A minibinder against a lipocalin from Argas monolakensis

Target lipocalin: MTPFFLALAACLVGVSHANTNDVWEAMRTSTNFYLMQRSFSKAERQCVYASINQTDSASYTYQFISGYRFPNSTWFRTAYWARAENDETGTRTRFIVSRTRGAQGQQHDLVFSDNTTCTILKVYNPANPSQALGCELWATLQSASSLPVVCNSTYTQNCSAIVEHNYQSTCPTVLPPPGASTT

Starting binder, 69 residues: QDENEIISSDEAYRRVQRLVDRFQREQAAGLAGRPGVITEDELLERANRIASRAENPKLARAKVVAALQ

Modelled complex:
Amino acid sequence: MTPFFLALAACLVGVSHANTNDVWEAMRTSTNFYLMQRSFSKAERQCVYASINQTDSASYTYQFISGYRFPNSTWFRTAYWARAENDETGTRTRFIVSRTRGAQGQQHDLVFSDNTTCTILKVYNPANPSQALGCELWATLQSASSLPVVCNSTYTQNCSAIVEHNYQSTCPTVLPPPGASTT
Amino acid sequence: QDENEIISSDEAYRRVQRLVDRFQREQAAGLAGRPGVITEDELLERANRIASRAENPKLARAKVVAALQ
């Protein structure tokens, strides 16, 4: 009797403990990330990255730098704010990206994270948050050159076809990129 | 004059997209640093002004995020 109840309780706890449905935790496992691919087009941005600059655990808020390289090797980058919010079920799956802290922004929903190597986000139309634009597969800096198979297979199971391949072997191995701020 | 113009959030998105495209084109042409060539800081300042003057500034700011990325 007792061993059965203990095993059952462990199974129930394992659901919430093992799950990566908390986007706040998913984005705290590293400071630097590369976008591997999108299922929608943004004019072929190369080496799309995110670098966490500040975190506030009281409000589940990040400040991060994000940027990308144009095909001519010119870079663009700026700071963004993101906050993690609960969805309708009370699970913290929403990641709202804005230009200023706390403002209305673009919704991203967590689809999957292994909390170590990759995170898959569903990105929404800002004009219609019930309409998804597609998926983004993000990798930690350390994993971008050798992403675990589960990351790609999970993307294939949950997302439409890849439209953009954003990461290349020529992407910098240090973030933020060196010599990138030229105006 | 342009300070009093009110635009839709969709027009704000399109204007910021055009600024990003201009930035890319001018950088590709090797024009950085010349008078009249948009800088990264000018792009961001203009994007912020465009969004703040939209008929729905909060929605326009969200659309500007998408246009910048």
């Amino acid at each position: 009797m007792t061993p059965f109840f203990l095993a059952l309780a462990a199974c129930l706890v394992g659901v919430s403990h093992a799950n990566t449905n908390d986007v706040w935790e998913a984005m705290r496992t590293s400071t630097n990330f590369y976008l591997m691919q999108r299922s929608f087009s943004k004019a072929e941005r190369q080496c799309v990255y995110a670098s966490i600059n500040q975190t506030d655990s009281a409000s589940y808020t990040y400040q991060f730098i994000s940027g990308y390289r144009f095909p001519n090797s010119t870079w663009f980058r700026t700071a963004y704010w993101a906050r993690a919010e609960n969805d309708e079920t009370g699970t913290r799956t929403r990641f709202i990206v804005s230009r200023t802290r706390g403002a209305q922004g673009q919704q991203h929903d967590l689809v999957f994270s292994d909390n170590t190597t990759c995170t898959i986000l569903k990105v929404y139309n800002p004009a219609n948050p019930s309409q998804a634009l597609g998926c983004e597969l993000w990798a930690t800096l350390q994993s971008a050159s050798s992403l675990p198979v589960v990351c790609n297979s999970t993307y294939t199971q949950n997302c439409s076809a890849i439209v953009e391949h954003n990461y290349q072997s020529t992407c910098p191995t240090v973030l933020p990129p060196p010599g990138a701020s030229t105006t | 004059q342009d300070e009093n113009e009110i635009i839709s959030s969709d027009e704000a998105y399109r204007r910021v997209q055009r600024l990003v495209d201009r930035f890319q084109r001018e950088q590709a042409a090797g024009l950085a640093g010349r008078p009249g060539v948009i800088t990264e800081d000018e792009l961001l300042e203009r994007a912020n002004r465009i969004a703040s003057r939209a008929e729905n500034p909060k929605l326009a700011r969200a659309k500007v995020v998408a246009a910048l990325q």

The site lies on the target's strands and adjoining loops. Binder helices 1 and 2 cover target Phe70 and Phe76, while helix 3 and the chain end reach target Tyr80, Val97 and the loops bearing Gln104 and Pro126. Every structure and binding outcome here is computed, and none is measured. Swaps always refer to the binder, and the starting design is the first lead.

1. Q24T, E40Q and L68M span the three helices. Gln24 touches target Phe70, while Glu40 and Leu68 touch target Phe76. The predicted call is reduced binding. Thr24 and Gln40 keep the old contacts, but Met68 leaves Phe76 for target Arg99. Lost packing against the ring may be the cost, though no swap is isolated.

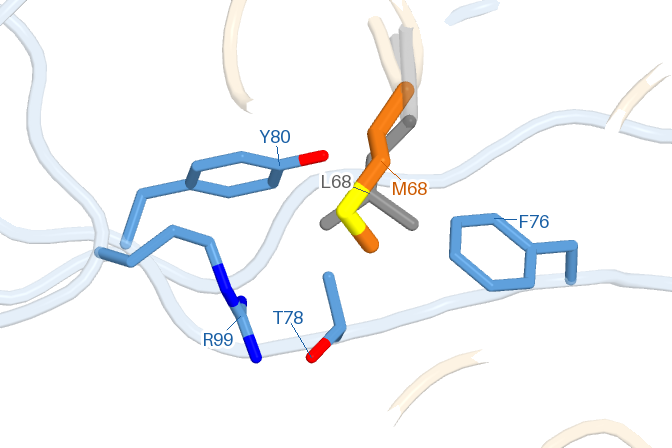
L68M beside target Phe76, Tyr80 and Arg99, with the old side chain gray, the new one orange and target residues blue. In every panel, a dashed line is a polar contact in that particular model; only those that persist from model to model count as bonds in the text.

2. F23N, K58N and A62Q alter the residue lying on target Phe70 and Phe76 and two that meet target Gln104. Predicted binding worsens sharply. No reliable pose emerges. Replacing an aromatic ring with a small amide plausibly strips away hydrophobic contact, and Gln62 may crowd the loop.

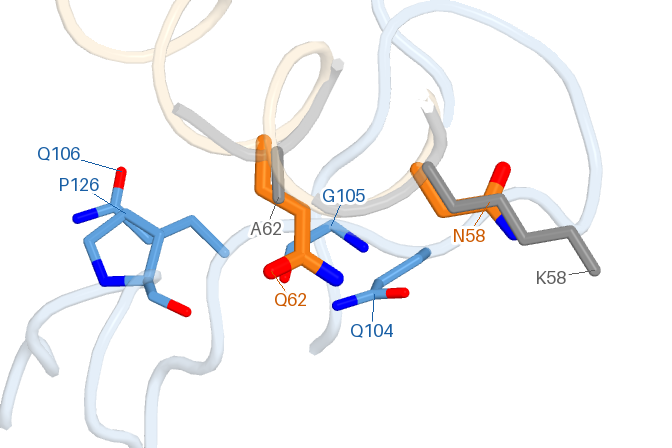
A62Q and K58N laid onto the earlier pose, near target Gln104, Gly105 and Pro126.

3. Q27I, L43E and Q69A replace residues touching target Thr74, Phe76 and Tyr80, respectively. With these applied, binding is predicted to fall. The binder docks differently: Ile27 meets Phe76, Glu43 pairs with target Arg99, and the Ala69 backbone hydrogen-bonds to target Lys42 and Tyr80. The new contacts apparently do not repay the rearrangement.

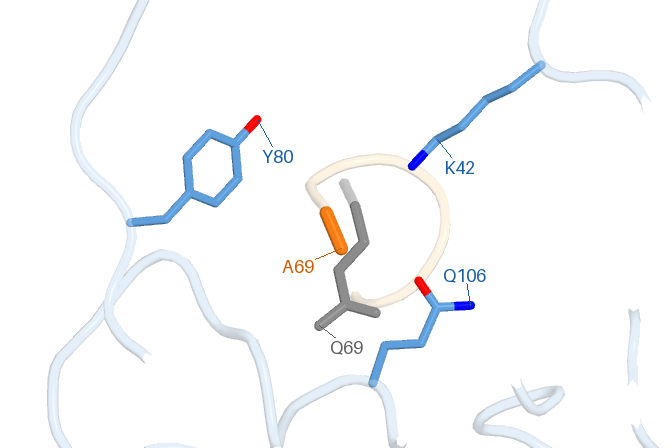
Q69A near target Lys42, Tyr80 and Gln106, with the old binder laid onto the new pose.

4. N48D changes a helix 2 residue that only grazes target Arg99. Once it is made, the modelled interaction is strengthened. Asp48 forms a salt bridge with Arg99. The side chain hardly changes in size, so complementary charge is the likely reason. This mutant becomes the current lead.

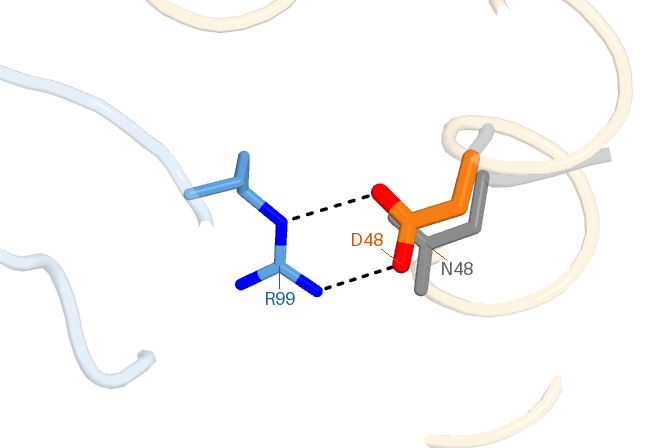
N48D beside target Arg99.

5. L68R and Q69I alter the binder's last two residues, which rest on target Phe76 and Tyr80 and hydrogen-bond through their backbones to target Tyr68 and Arg45. The mutant is expected to show a large loss in affinity. The model cannot place it with confidence. Arg68 is the likelier culprit, bringing positive charge to an aromatic patch flanked by arginines.

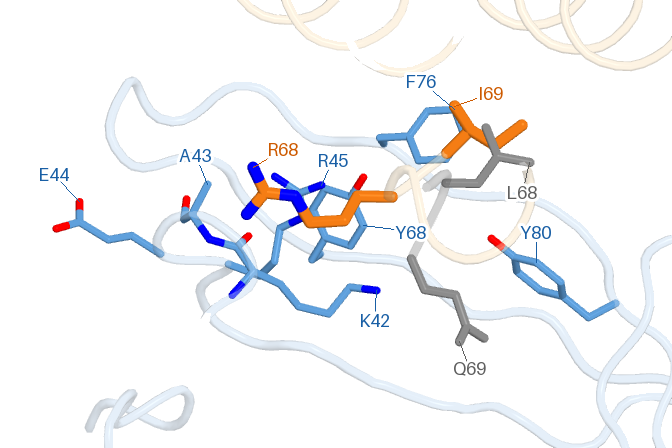
Q69I and L68R laid onto the earlier pose, near target Arg45, Tyr68, Phe76 and Tyr80.

6. F23W enlarges the helix 1 ring that rests on target Phe76. The prediction is weaker binding. Trp23 reaches both Phe70 and Phe76, but binder Val20 loses Phe70 and neighbouring contacts rearrange. The larger ring probably displaces the helix instead of filling spare room.

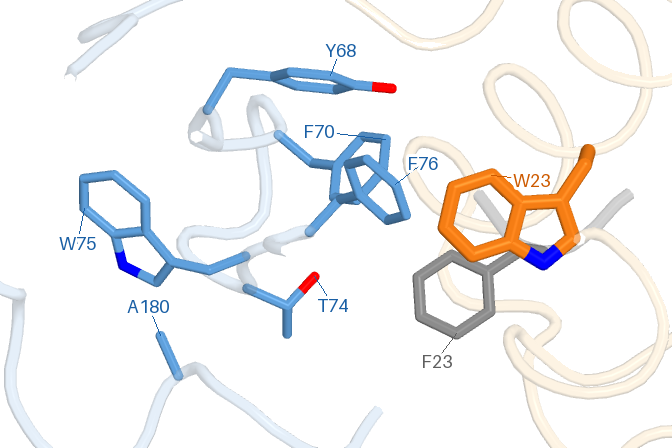
F23W among target Tyr68, Phe70, Thr74 and Phe76.

7. Q27K, D48L and K63R change the contacts with target Thr74, Arg99 and the Pro126–Ala127 loop, respectively. Computed binding deteriorates greatly. No dependable pose is found. Leucine cannot form the salt bridge to Arg99, a likely contributor, although the other swaps may share the cost.

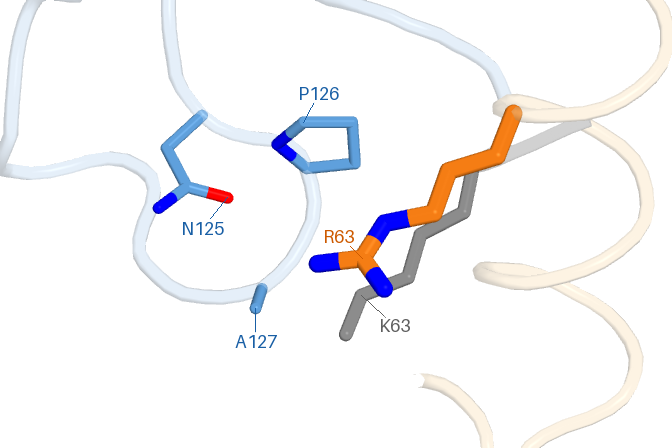
K63R laid onto the earlier pose, near target Asn125, Pro126 and Ala127.

8. V20A and L43N replace aliphatic side chains lying on target Phe70 and Phe76. With both applied, predicted binding is greatly reduced. The complex has no well-defined arrangement. One smaller and one polar side chain presumably leave too little nonpolar surface against the rings.

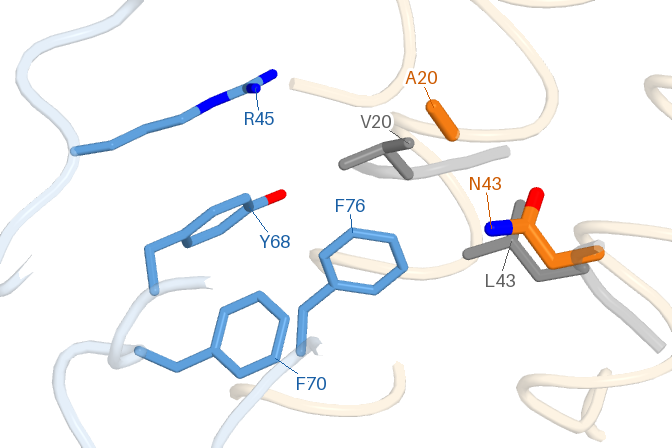
V20A and L43N near target Tyr68, Phe70 and Phe76.

9. Q27D and L59M alter a helix 1 contact with target Thr74 and a loop contact with target Pro126 and Ala127. The modelled interaction is severely undermined. Without a trustworthy pose the cause is unclear, though aspartate is a poor helix former and may be costly to bury.

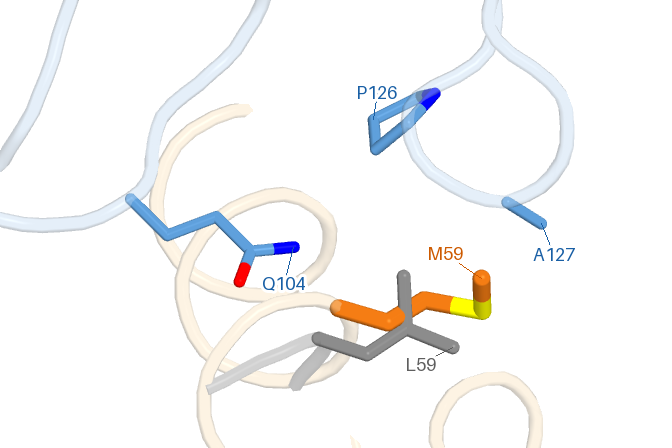
L59M laid onto the earlier pose, near target Gln104, Pro126 and Ala127.

10. L44F and K63R enlarge one residue touching target Phe76, Thr78 and Arg99 and another touching target Pro126 and Ala127. Expected affinity falls below that of the current lead. Phe44 loses Phe76, Arg63 loses Ala127, and helix 1 contacts shift. The two may fit less closely here, but their effects cannot be separated.

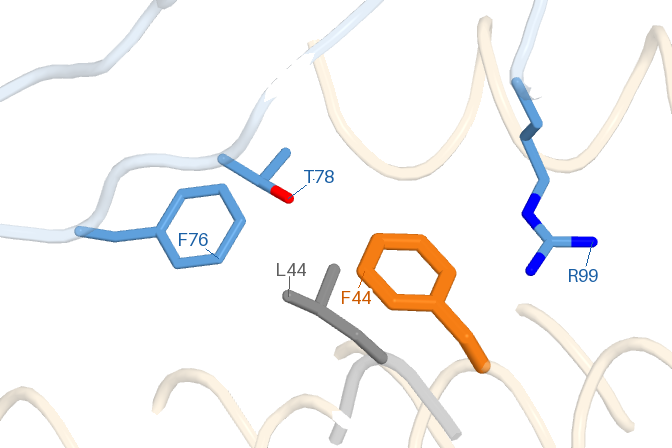
L44F beside target Phe76, Thr78 and Arg99.

11. L59I moves the branch point of the loop side chain against target Pro126 and Ala127. The predicted call is essentially unchanged binding. Ile59 keeps only Ala127, suggesting that this Pro126 contact matters little. The N48D mutant remains the current lead.

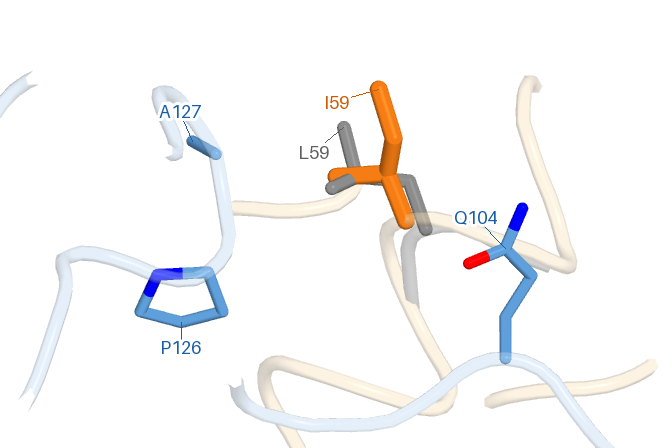
L59I near target Gln104, Pro126 and Ala127.

12. D48N, K58L and A66E affect the salt bridge to target Arg99, a contact with target Gln104 and a backbone hydrogen bond to target Lys42. Predicted binding worsens markedly. The pose shifts, and none of the three new residues holds a steady contact. Asn48 was tolerated in the starting design, so the other swaps probably add to the damage.

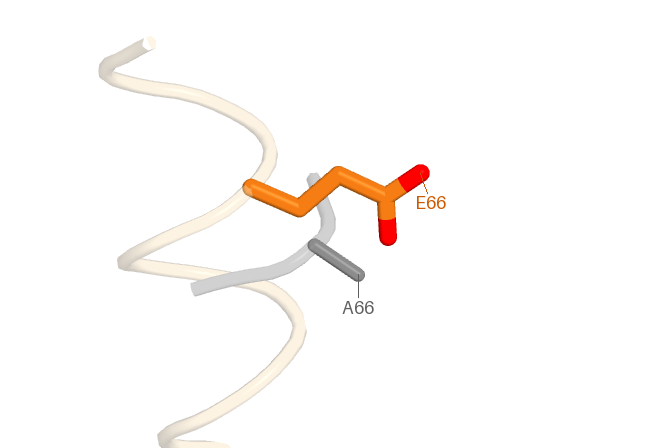
A66E, with the old binder laid onto the new pose and no target residue close enough to draw.

13. V65F enlarges the helix 3 residue nestled against target Tyr80, Val97 and Ser98. With it applied, binding is predicted to drop steeply. No convincing pose remains. This lone swap suggests a recess that accepts valine but has no room for a phenyl ring.

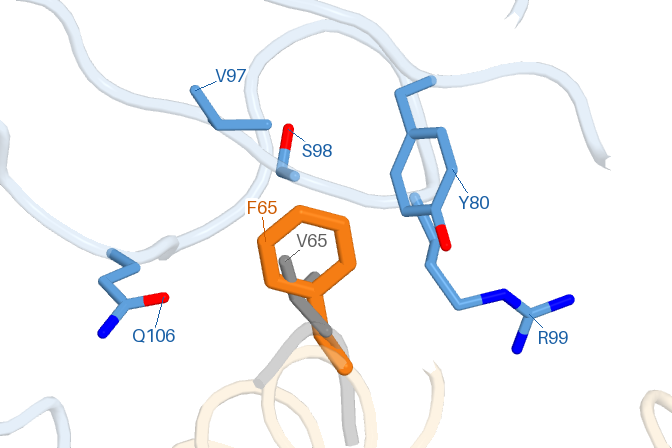
V65F among target Tyr80, Val97, Ser98 and Arg99.

14. Q24N, L44F and Q69L change residues touching target Phe70 and Asn72, target Phe76, Thr78 and Arg99, and target Arg45 and Tyr80, respectively. Once they are made, the computed interaction is stronger. Asn24 hydrogen-bonds to target Tyr68, and Phe44 this time keeps Phe76. Leu69 adds packing on target Val97 and a backbone hydrogen bond to target Arg38. Leucine plausibly suits this nonpolar patch better than glutamine, but the credit belongs to the set. All three swaps enter the current lead.

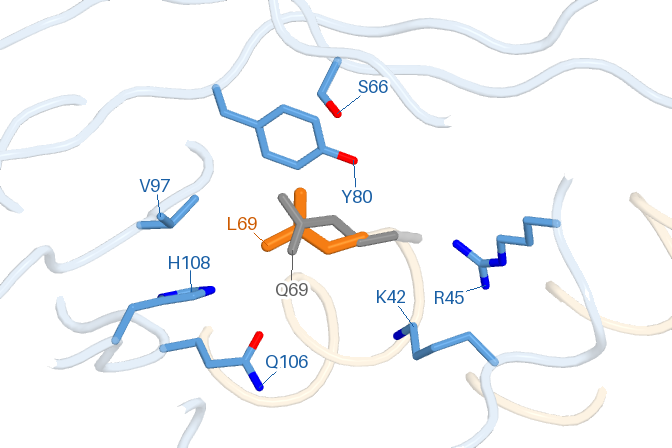
Q69L among target Arg45, Tyr80, Val97 and His108.

15. F23H, E40D and L68V shrink three side chains on target Phe76, of which Leu68 also touches target Tyr80 and Arg99. A large loss in affinity is expected. Asp40 keeps its contact, but His23 only brushes Phe76, and Val68 loses Tyr80 and Arg99. Thinner packing around the aromatic patch is the probable cause.

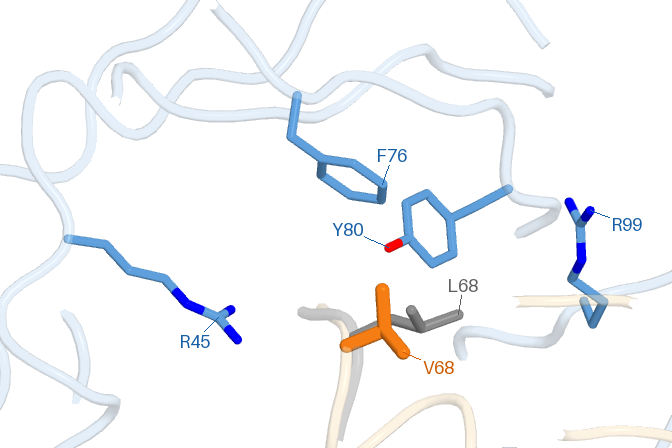
L68V beside target Arg45, Phe76, Tyr80 and Arg99.

16. L59I and R61D alter the loop residue on target Pro126 and Ala127 and a helix 3 arginine with no steady target contact. The prediction is enhanced binding. Ile59 moves to target Gln104. Asp61 packs against target Ser98, Arg99 and Ala103 and hydrogen-bonds to the backbone of Arg99 and Thr100. The Asp48 salt bridge, which had lapsed, returns. Since L59I alone was neutral in an earlier lead, R61D probably drives the gain, placing a short hydrogen-bond acceptor where a positive charge lay near Arg99. Both swaps join the current lead.

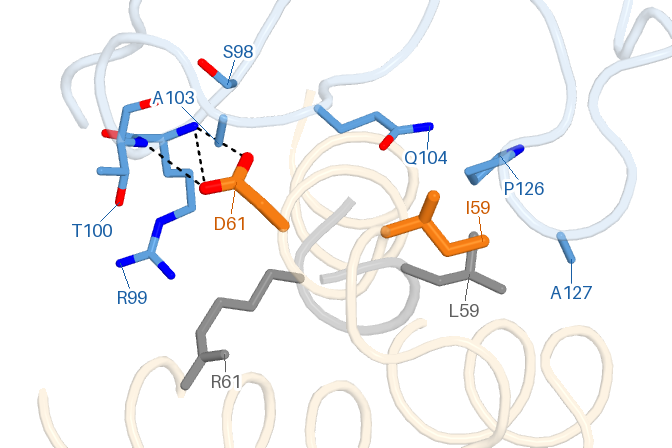
R61D and L59I near target Ser98, Arg99, Thr100 and Gln104.

17. A28V and A62Y enlarge two alanines, the first against target Phe70 and Asn72, the second against target Gly105 and Gln106. Modelled binding worsens greatly. Val28 trades its contacts for target Pro71. Tyr62 reaches target Gln104 and Pro126, but binder Ile59, Asp61 and Leu69 each lose a contact. The added bulk seems to pry neighbouring residues off the surface.

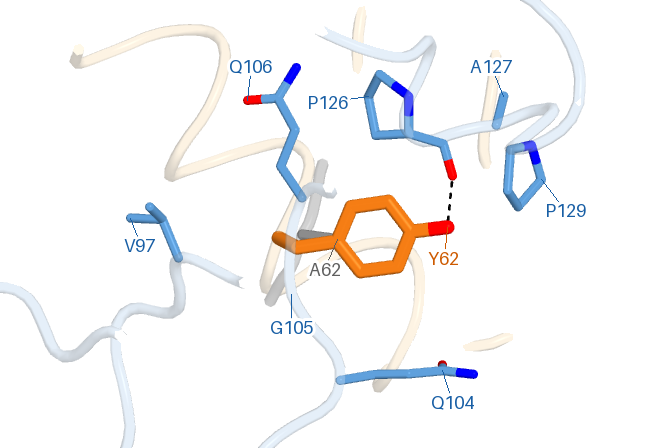
A62Y among target Gln104, Gly105, Gln106 and Pro126.

The best design is mutant 16, which carries Q24N, L44F, N48D, L59I, R61D and Q69L. It has a confidently modelled interface and is predicted to bind far better than the starting design.

Final binder: QDENEIISSDEAYRRVQRLVDRFNREQAAGLAGRPGVITEDELFERADRIASRAENPKIADAKVVAALL

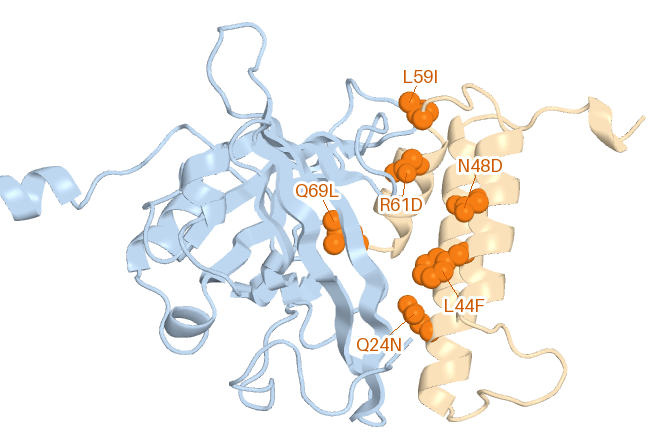
The final complex, with the target pale blue, the binder pale orange and side chains that differ from the start as orange spheres.

The predictions favor nonpolar cover for target Phe76, Tyr80 and Val97, supplied by binder Phe23, Phe44, Val65, Leu68 and Leu69. Size matters: phenylalanine is preferred to tryptophan at 23, and valine to phenylalanine at 65. They also favor short acidic side chains near target Arg99, with Asp48 pairing with its charge and Asp61 meeting the adjacent backbone. Asn24 provides a hydrogen bond to target Tyr68, although its benefit, like those of Phe44 and Leu69, is seen only in combination.

Evidence from combined swaps argues against bulk at binder Ala28 and Ala62, smaller or more polar side chains over the aromatic patch, positive charge at 68 and removal of the acid at 48. Extra contacts are no advantage in these models when they displace the surrounding ones.